# A minibinder against a Fur family regulator

The target surface combines an exposed strand edge, a neighboring hydrophobic helix face and several loops. It belongs to a Fur family transcriptional regulator from Herpetosiphonaceae. The 94-residue binder pairs its fifth strand with that edge and lays its helix against the target's. All structures and outcomes here are computed rather than measured, and may be mistaken.

Target sequence: MAWEHDVLRSLNEQGCRMTGPRRLIVRTIASRREPFTAEQLVAELPDVGRATIYRTLDMLAASHWLARIHHDEGDHAYLPAHPHQHQLVCTRCGTAVAFNTCDLDGILSQLGKSTGFVIHGHALEAFGLCGQCQHNRPELRLTPRLG

Starting binder: GRRLVKELSVELEGYRADIKIYREKVGKGRYIILEMLAVPAGEEPTDLNAMFITLTYDEKTNGIFPIIRMPVSYSMETLRKHLEVGFKEVKELV

Backbone model:
């Protein structure tokens, strides 16, 4: 919900026309807690044109409201992103929770200074097993050392 | 489309990082995209042991946007060193 409002406000401030189909795409993405593909959205939104879905995803990725998560094969996966929001994701069940860490911000600030690059934002997804899933894999417990 | 411009492997503190760097045009936008896959040296990549880093550099704004996916077991120092290599490699192409 907060992600959806922030995205719509940001796109409006950039002068992007927020058509009915684009609002529906953004709302559908906002309800997700796990990575998704463009083809999953196409299947879920039969009344929205395929080209409109792909253009909207490209626009959101270019504006850093989506993170592209690469896989070895097949389509890229996407995850909602915020410039200052980090996620912990369970690899077994896909549960994701937001967290904050100041360490990465400092690292990126120093790298920006040393290279002269402007840091436009970032996305961090840390993964392991949530409490429910840790029964079988305790060595992968989510830990607070990222936050 | 995306065009591969450099590919390399480095070893950092017991991790092997494979790096591919692309140039991409999207409309009038020009980007350098660095993709890094790091795993403990001697291990095959898995969903549980691999760190992925993507750096998207926008040539018009001089802006860079890191996207990181990593196991919770990796330290922030390990992440920092891999990001340093990635930023340096992008800088060399700018």

Each candidate makes substitutions in the parent sequence, the best binder so far, and they carry forward only where stated.

## Candidate 1

Q: What does I64V do in the binder's fifth strand?

A: It is predicted to be tolerated. Valine, one carbon smaller, still meets target Phe117 and Ile119 and keeps the backbone hydrogen bonds to Val118 and His120.

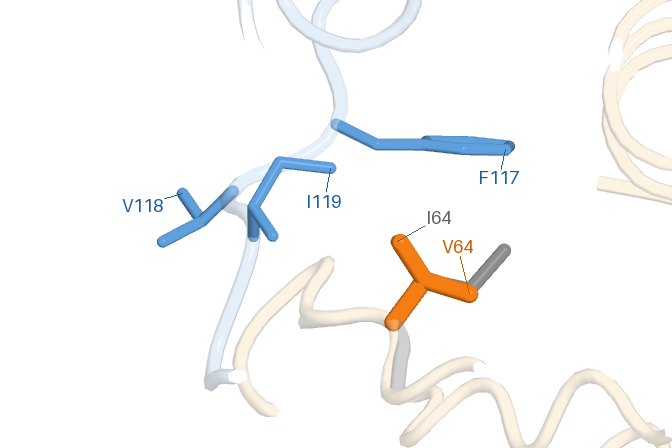
I64V near target Phe117, Val118 and Ile119, with the old side chain gray, the new orange and the target blue. Throughout, dashed lines are the polar contacts of just the one model drawn; a bond that most other predictions lack is treated as absent in the text.

## Candidate 2

Q: How does the loop substitution Y74E fare?

A: The calculation has no preference. Tyrosine only grazes target Arg145, and glutamate only grazes Leu146, suggesting a peripheral position.

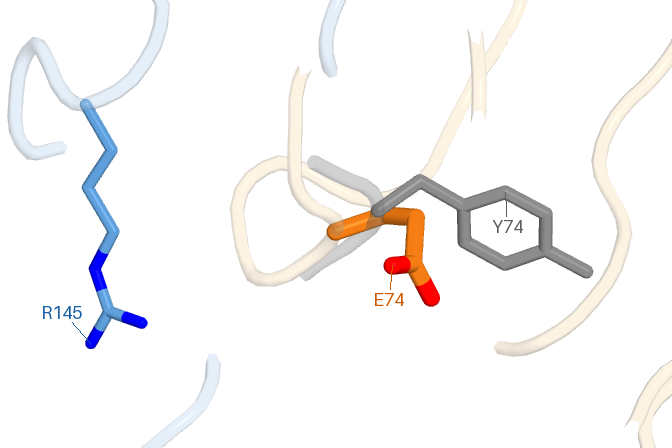
Y74E beside target Arg145.

## Candidate 3

Q: What happens with I64V, R69W, S73F and F87Y?

A: This is a far poorer predicted binder. Binder position 69 loses its salt bridge to target Glu125, 87 loses target Leu108, and 64 loses target Ile119 and the backbone bond to His120. Tyrosine's hydroxyl may suit the hydrophobic patch poorly, but no single cause is isolated.

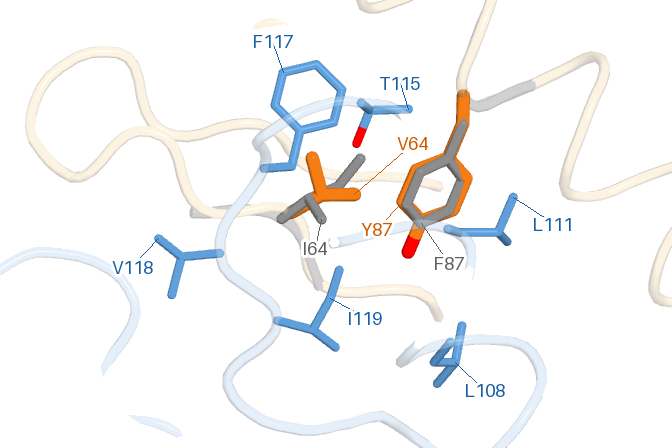
F87Y and I64V among target Leu108, Leu111, Phe117 and Ile119.

## Candidate 4

Q: What follows from L48Q, F65L, M70R and E84G?

A: They are strongly disfavored by the calculation. No reliable complex emerges, so contacts cannot explain why. Plausibly, arginine brings charge where methionine lay against target Leu124, while glycine destabilizes the binder's helix.

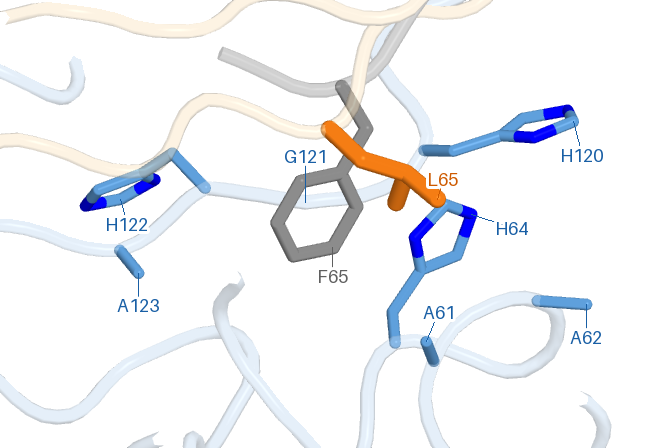
F65L overlaid on the parent's pose, near target His64, His120 and His122.

## Candidate 5

Q: What does R69W do alone in the fifth strand?

A: Predicted affinity hardly changes. Tryptophan gives up the salt bridge to target Glu125 but still touches it and Phe127, and reaches Leu79 as the pose shifts. Added packing may offset the lost charge pair.

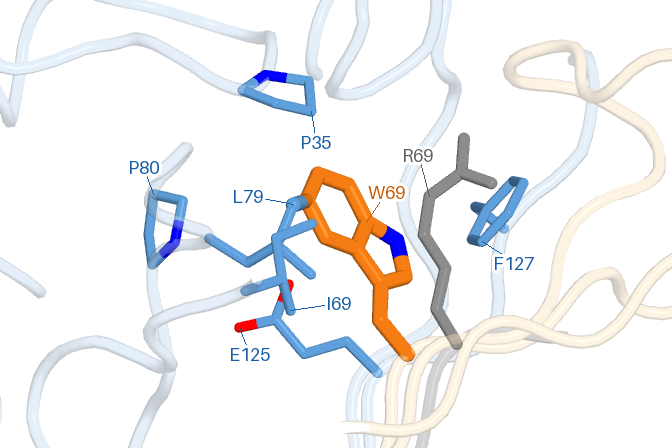
R69W with target Leu79, Glu125 and Phe127.

## Candidate 6

Q: How do R69L, P71L, L83Y and E84D fare together?

A: The candidate is inferior by the score. Binder Leu69 cannot form the salt bridge to target Glu125. In the binder's helix, Tyr83 settles against target Leu111 while the shorter Asp84 nearly loses it. Either loss could contribute.

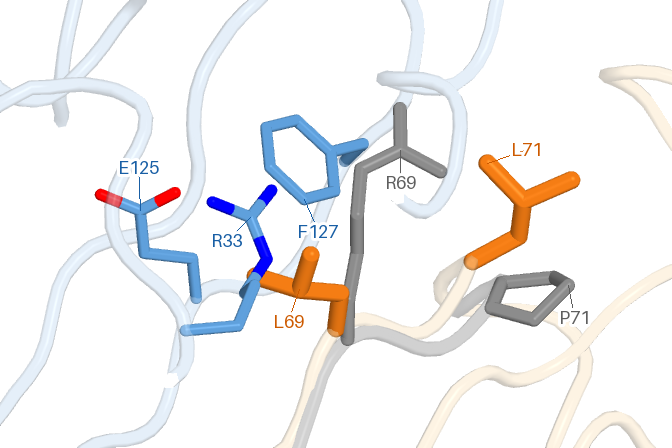
R69L and P71L near target Arg33, Glu125 and Phe127.

## Candidate 7

Q: What about P71V, at the end of the fifth strand?

A: It is level with the parent sequence by the score. Proline rests on target Phe127 and valine merely brushes it, so this contact seems dispensable.

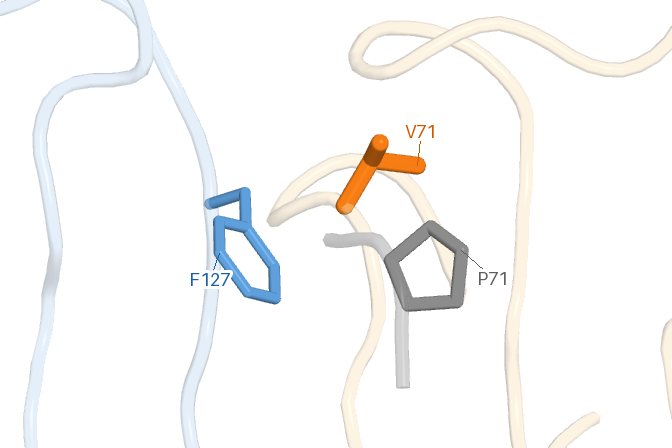
P71V beside target Phe127.

## Candidate 8

Q: What comes of K91E, a charge reversal in the helix?

A: The substitution is predicted to be tolerated. Lysine's hydrogen bond to the backbone of target Thr115 disappears, but glutamate lies against Thr115 and Phe117. Packing may matter more than charge here.

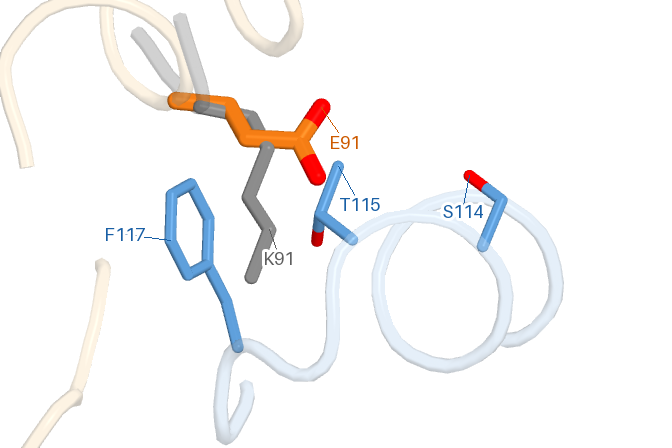
K91E near target Thr115 and Phe117.

## Candidate 9

Q: What does V72A do, just past the fifth strand?

A: It is expected to enhance affinity and joins the parent sequence. Alanine sheds valine's packing against target Ala126, Phe127 and Leu142 but keeps the backbone bond to Phe127. The contacts do not explain the gain; perhaps a smaller side chain lets the strand's end settle more easily.

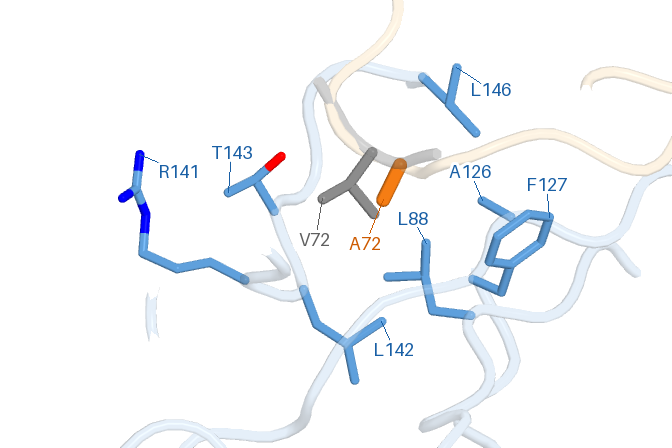
V72A among target Ala126, Phe127 and Leu142.

## Candidate 10

Q: How does I64L compare?

A: The calculation treats it as neutral. Leucine preserves the packing with target Phe117 and Ile119 and the strand pairing. As with valine, hydrophobic character seems more important than exact shape.

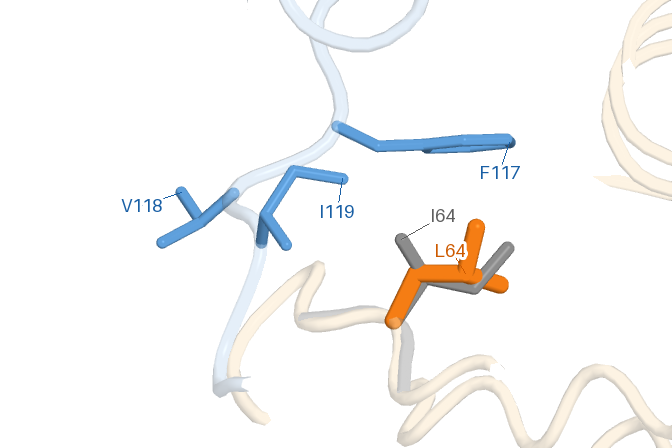
I64L near target Phe117, Val118 and Ile119.

## Candidate 11

Q: What results from R69Q, S73G, R80M and E84D?

A: Together they are expected to reduce affinity. Binder Gln69 trades the salt bridge for hydrogen bonds to target Arg33 and Glu125, while the two helix positions still meet target Ile107 and Leu111. The lost charge pair or glycine's flexibility may be responsible.

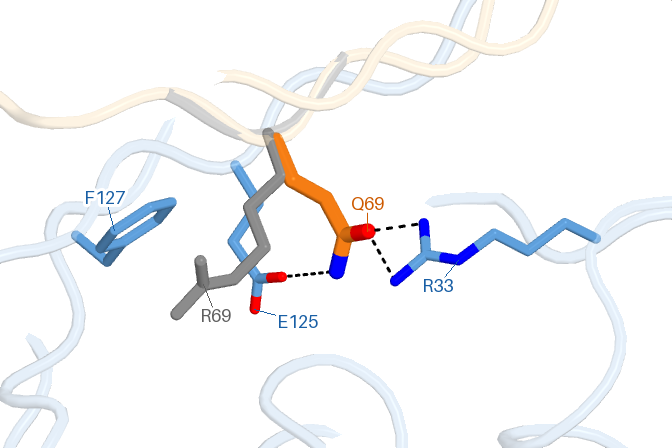
R69Q with target Arg33, Glu125 and Phe127.

## Candidate 12

Q: What is the effect of A50E, Y57M, P66K and L79F?

A: The set is predicted to be severely damaging. Binder Lys66 keeps proline's contacts and adds a backbone bond to target Gly121, but puts a charged residue beside hydrophobic target Leu108. Binder Asn62 also loses target Gly116 and Phe117. Both are possible causes, neither isolated.

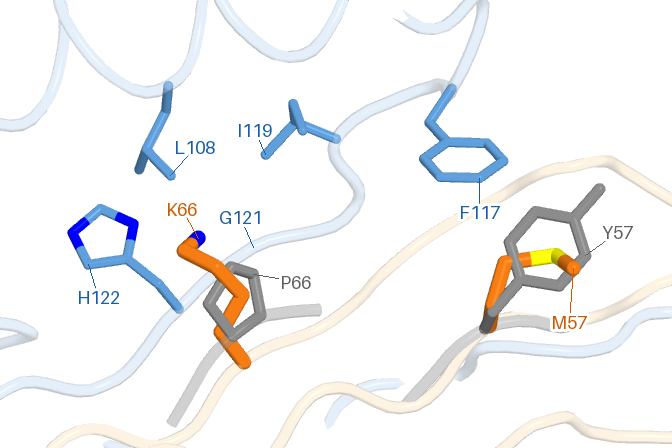
P66K and Y57M near target Leu108, Phe117 and His122.

## Candidate 13

Q: Where do D47H, L48F, L83F and F87L lead?

A: They give a poorer predicted binder. Binder Leu87 no longer reaches target Leu108 or Ile119, and binder Ile64 also loses the latter. New contacts from binder His47, Phe48 and Phe83 to target Glu34, Leu146 and Leu108, respectively, apparently fail to compensate.

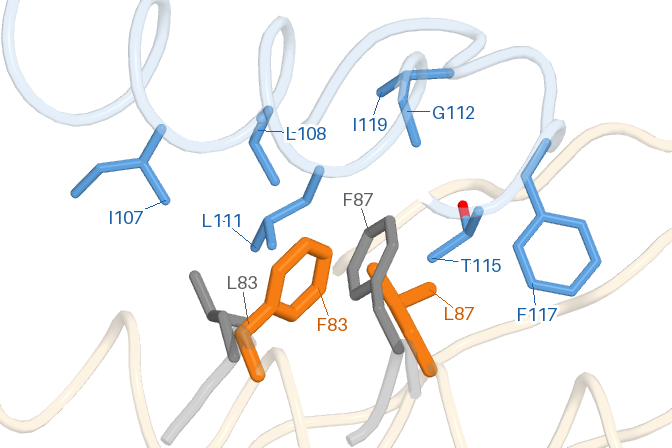
F87L and L83F among target Leu108, Leu111, Phe117 and Ile119.

## Candidate 14

Q: How do F52N, Y57F, M76E and V90Q perform?

A: Expected affinity is about the same. Binder Glu76 sits near the like charge of target Asp103 and exchanges Leu104 for Ile107, while binder Phe57 and Gln90 stay on target Phe117. Any repulsion seems small or offset.

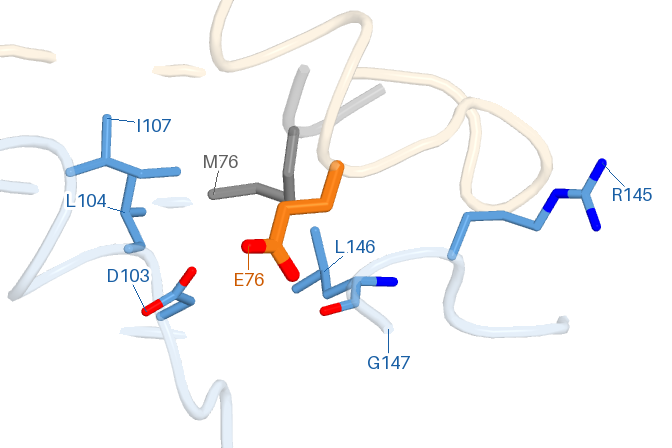
M76E near target Asp103, Leu104 and Ile107.

## Candidate 15

Q: What does M76L do in the helix?

A: It is neither favored nor disfavored by the calculation. Leucine retains target Asp103 and Leu146 and moves from Leu104 to Ile107, apparently an even hydrophobic trade.

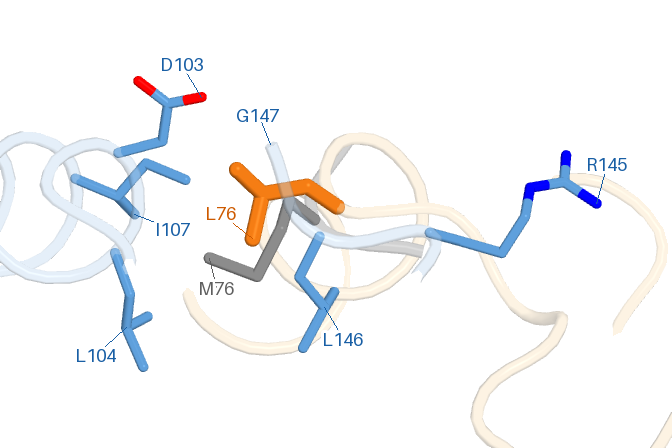
M76L with target Asp103, Leu104, Ile107 and Leu146.

## Candidate 16

Q: What happens with E24L, K28S, T56V and M76L?

A: This candidate is superior by the score and becomes the parent sequence. Three binder positions gain their first steady contacts. Leu24 in the second strand meets target Glu34, Ser28 in a loop hydrogen-bonds to target Asp75, and Val56 in the fourth strand covers target Pro35 and Leu79.

Binder Leu76 repeats the trade that was neutral alone, so the gain probably involves the other three. They broaden the interface, and E24L may also relieve repulsion from target Glu34, though their separate shares are unknown.

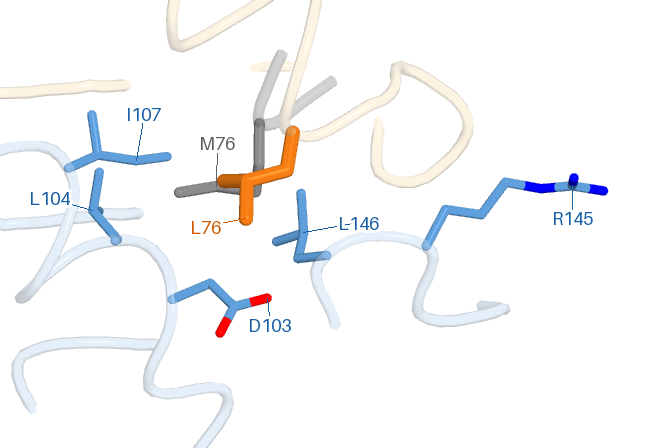
M76L beside target Asp103, Ile107 and Leu146.

## Candidate 17

Q: How does the loop substitution K60E fare?

A: It is predicted to be tolerated. A salt bridge to target Asp72 gives way to a hydrogen bond and packing with target His70, which may compensate. The parent sequence stays.

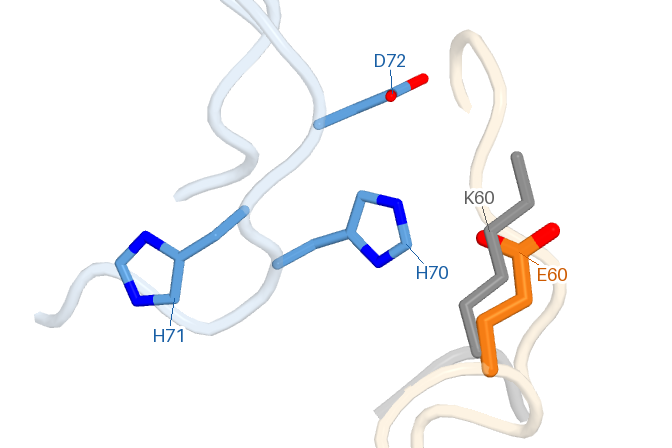
K60E near target His70, His71 and Asp72.

## What the predictions favor

The best design is candidate 16, a far better predicted binder than the start, carrying E24L, K28S, T56V, V72A and M76L.

Final binder: GRRLVKELSVELEGYRADIKIYRLKVGSGRYIILEMLAVPAGEEPTDLNAMFITLVYDEKTNGIFPIIRMPASYSLETLRKHLEVGFKEVKELV

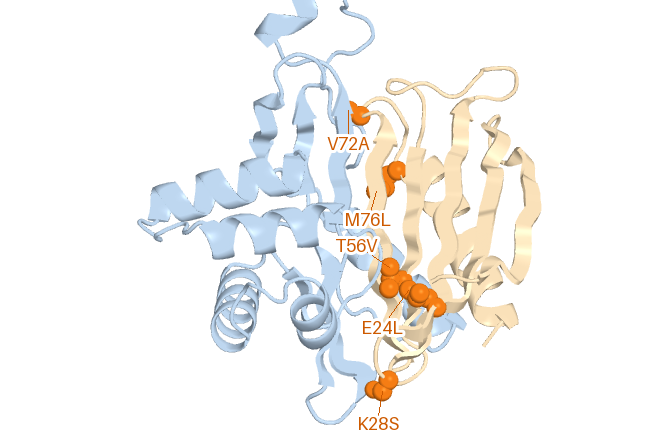
The final complex, with the target pale blue, the binder pale orange and the substituted side chains as orange spheres.

The predictions favor a binder whose residues 62 to 72 pair, backbone to backbone, with the target from Val118 to Phe127. Along this stretch they favor an aliphatic residue at 64 and alanine over valine at 72, with Phe65, Pro66 and Met70 retained. Binder Arg69 complements target Glu125, although tryptophan also serves.

In the binder's helix, Phe87 spans the patch formed by target Leu108, Leu111, Phe117 and Ile119. Hydrophobic side chains at binder 24 and 56, with serine at 28, are favored as a group and extend coverage to target Glu34, Pro35, Asp75 and Leu79. Binder positions 60, 71, 74, 76 and 91 allow some variation.

The calculations caution against positive charge at binder 66 or 70, replacing Phe87, and shortening Glu84, though each warning rests on combined substitutions.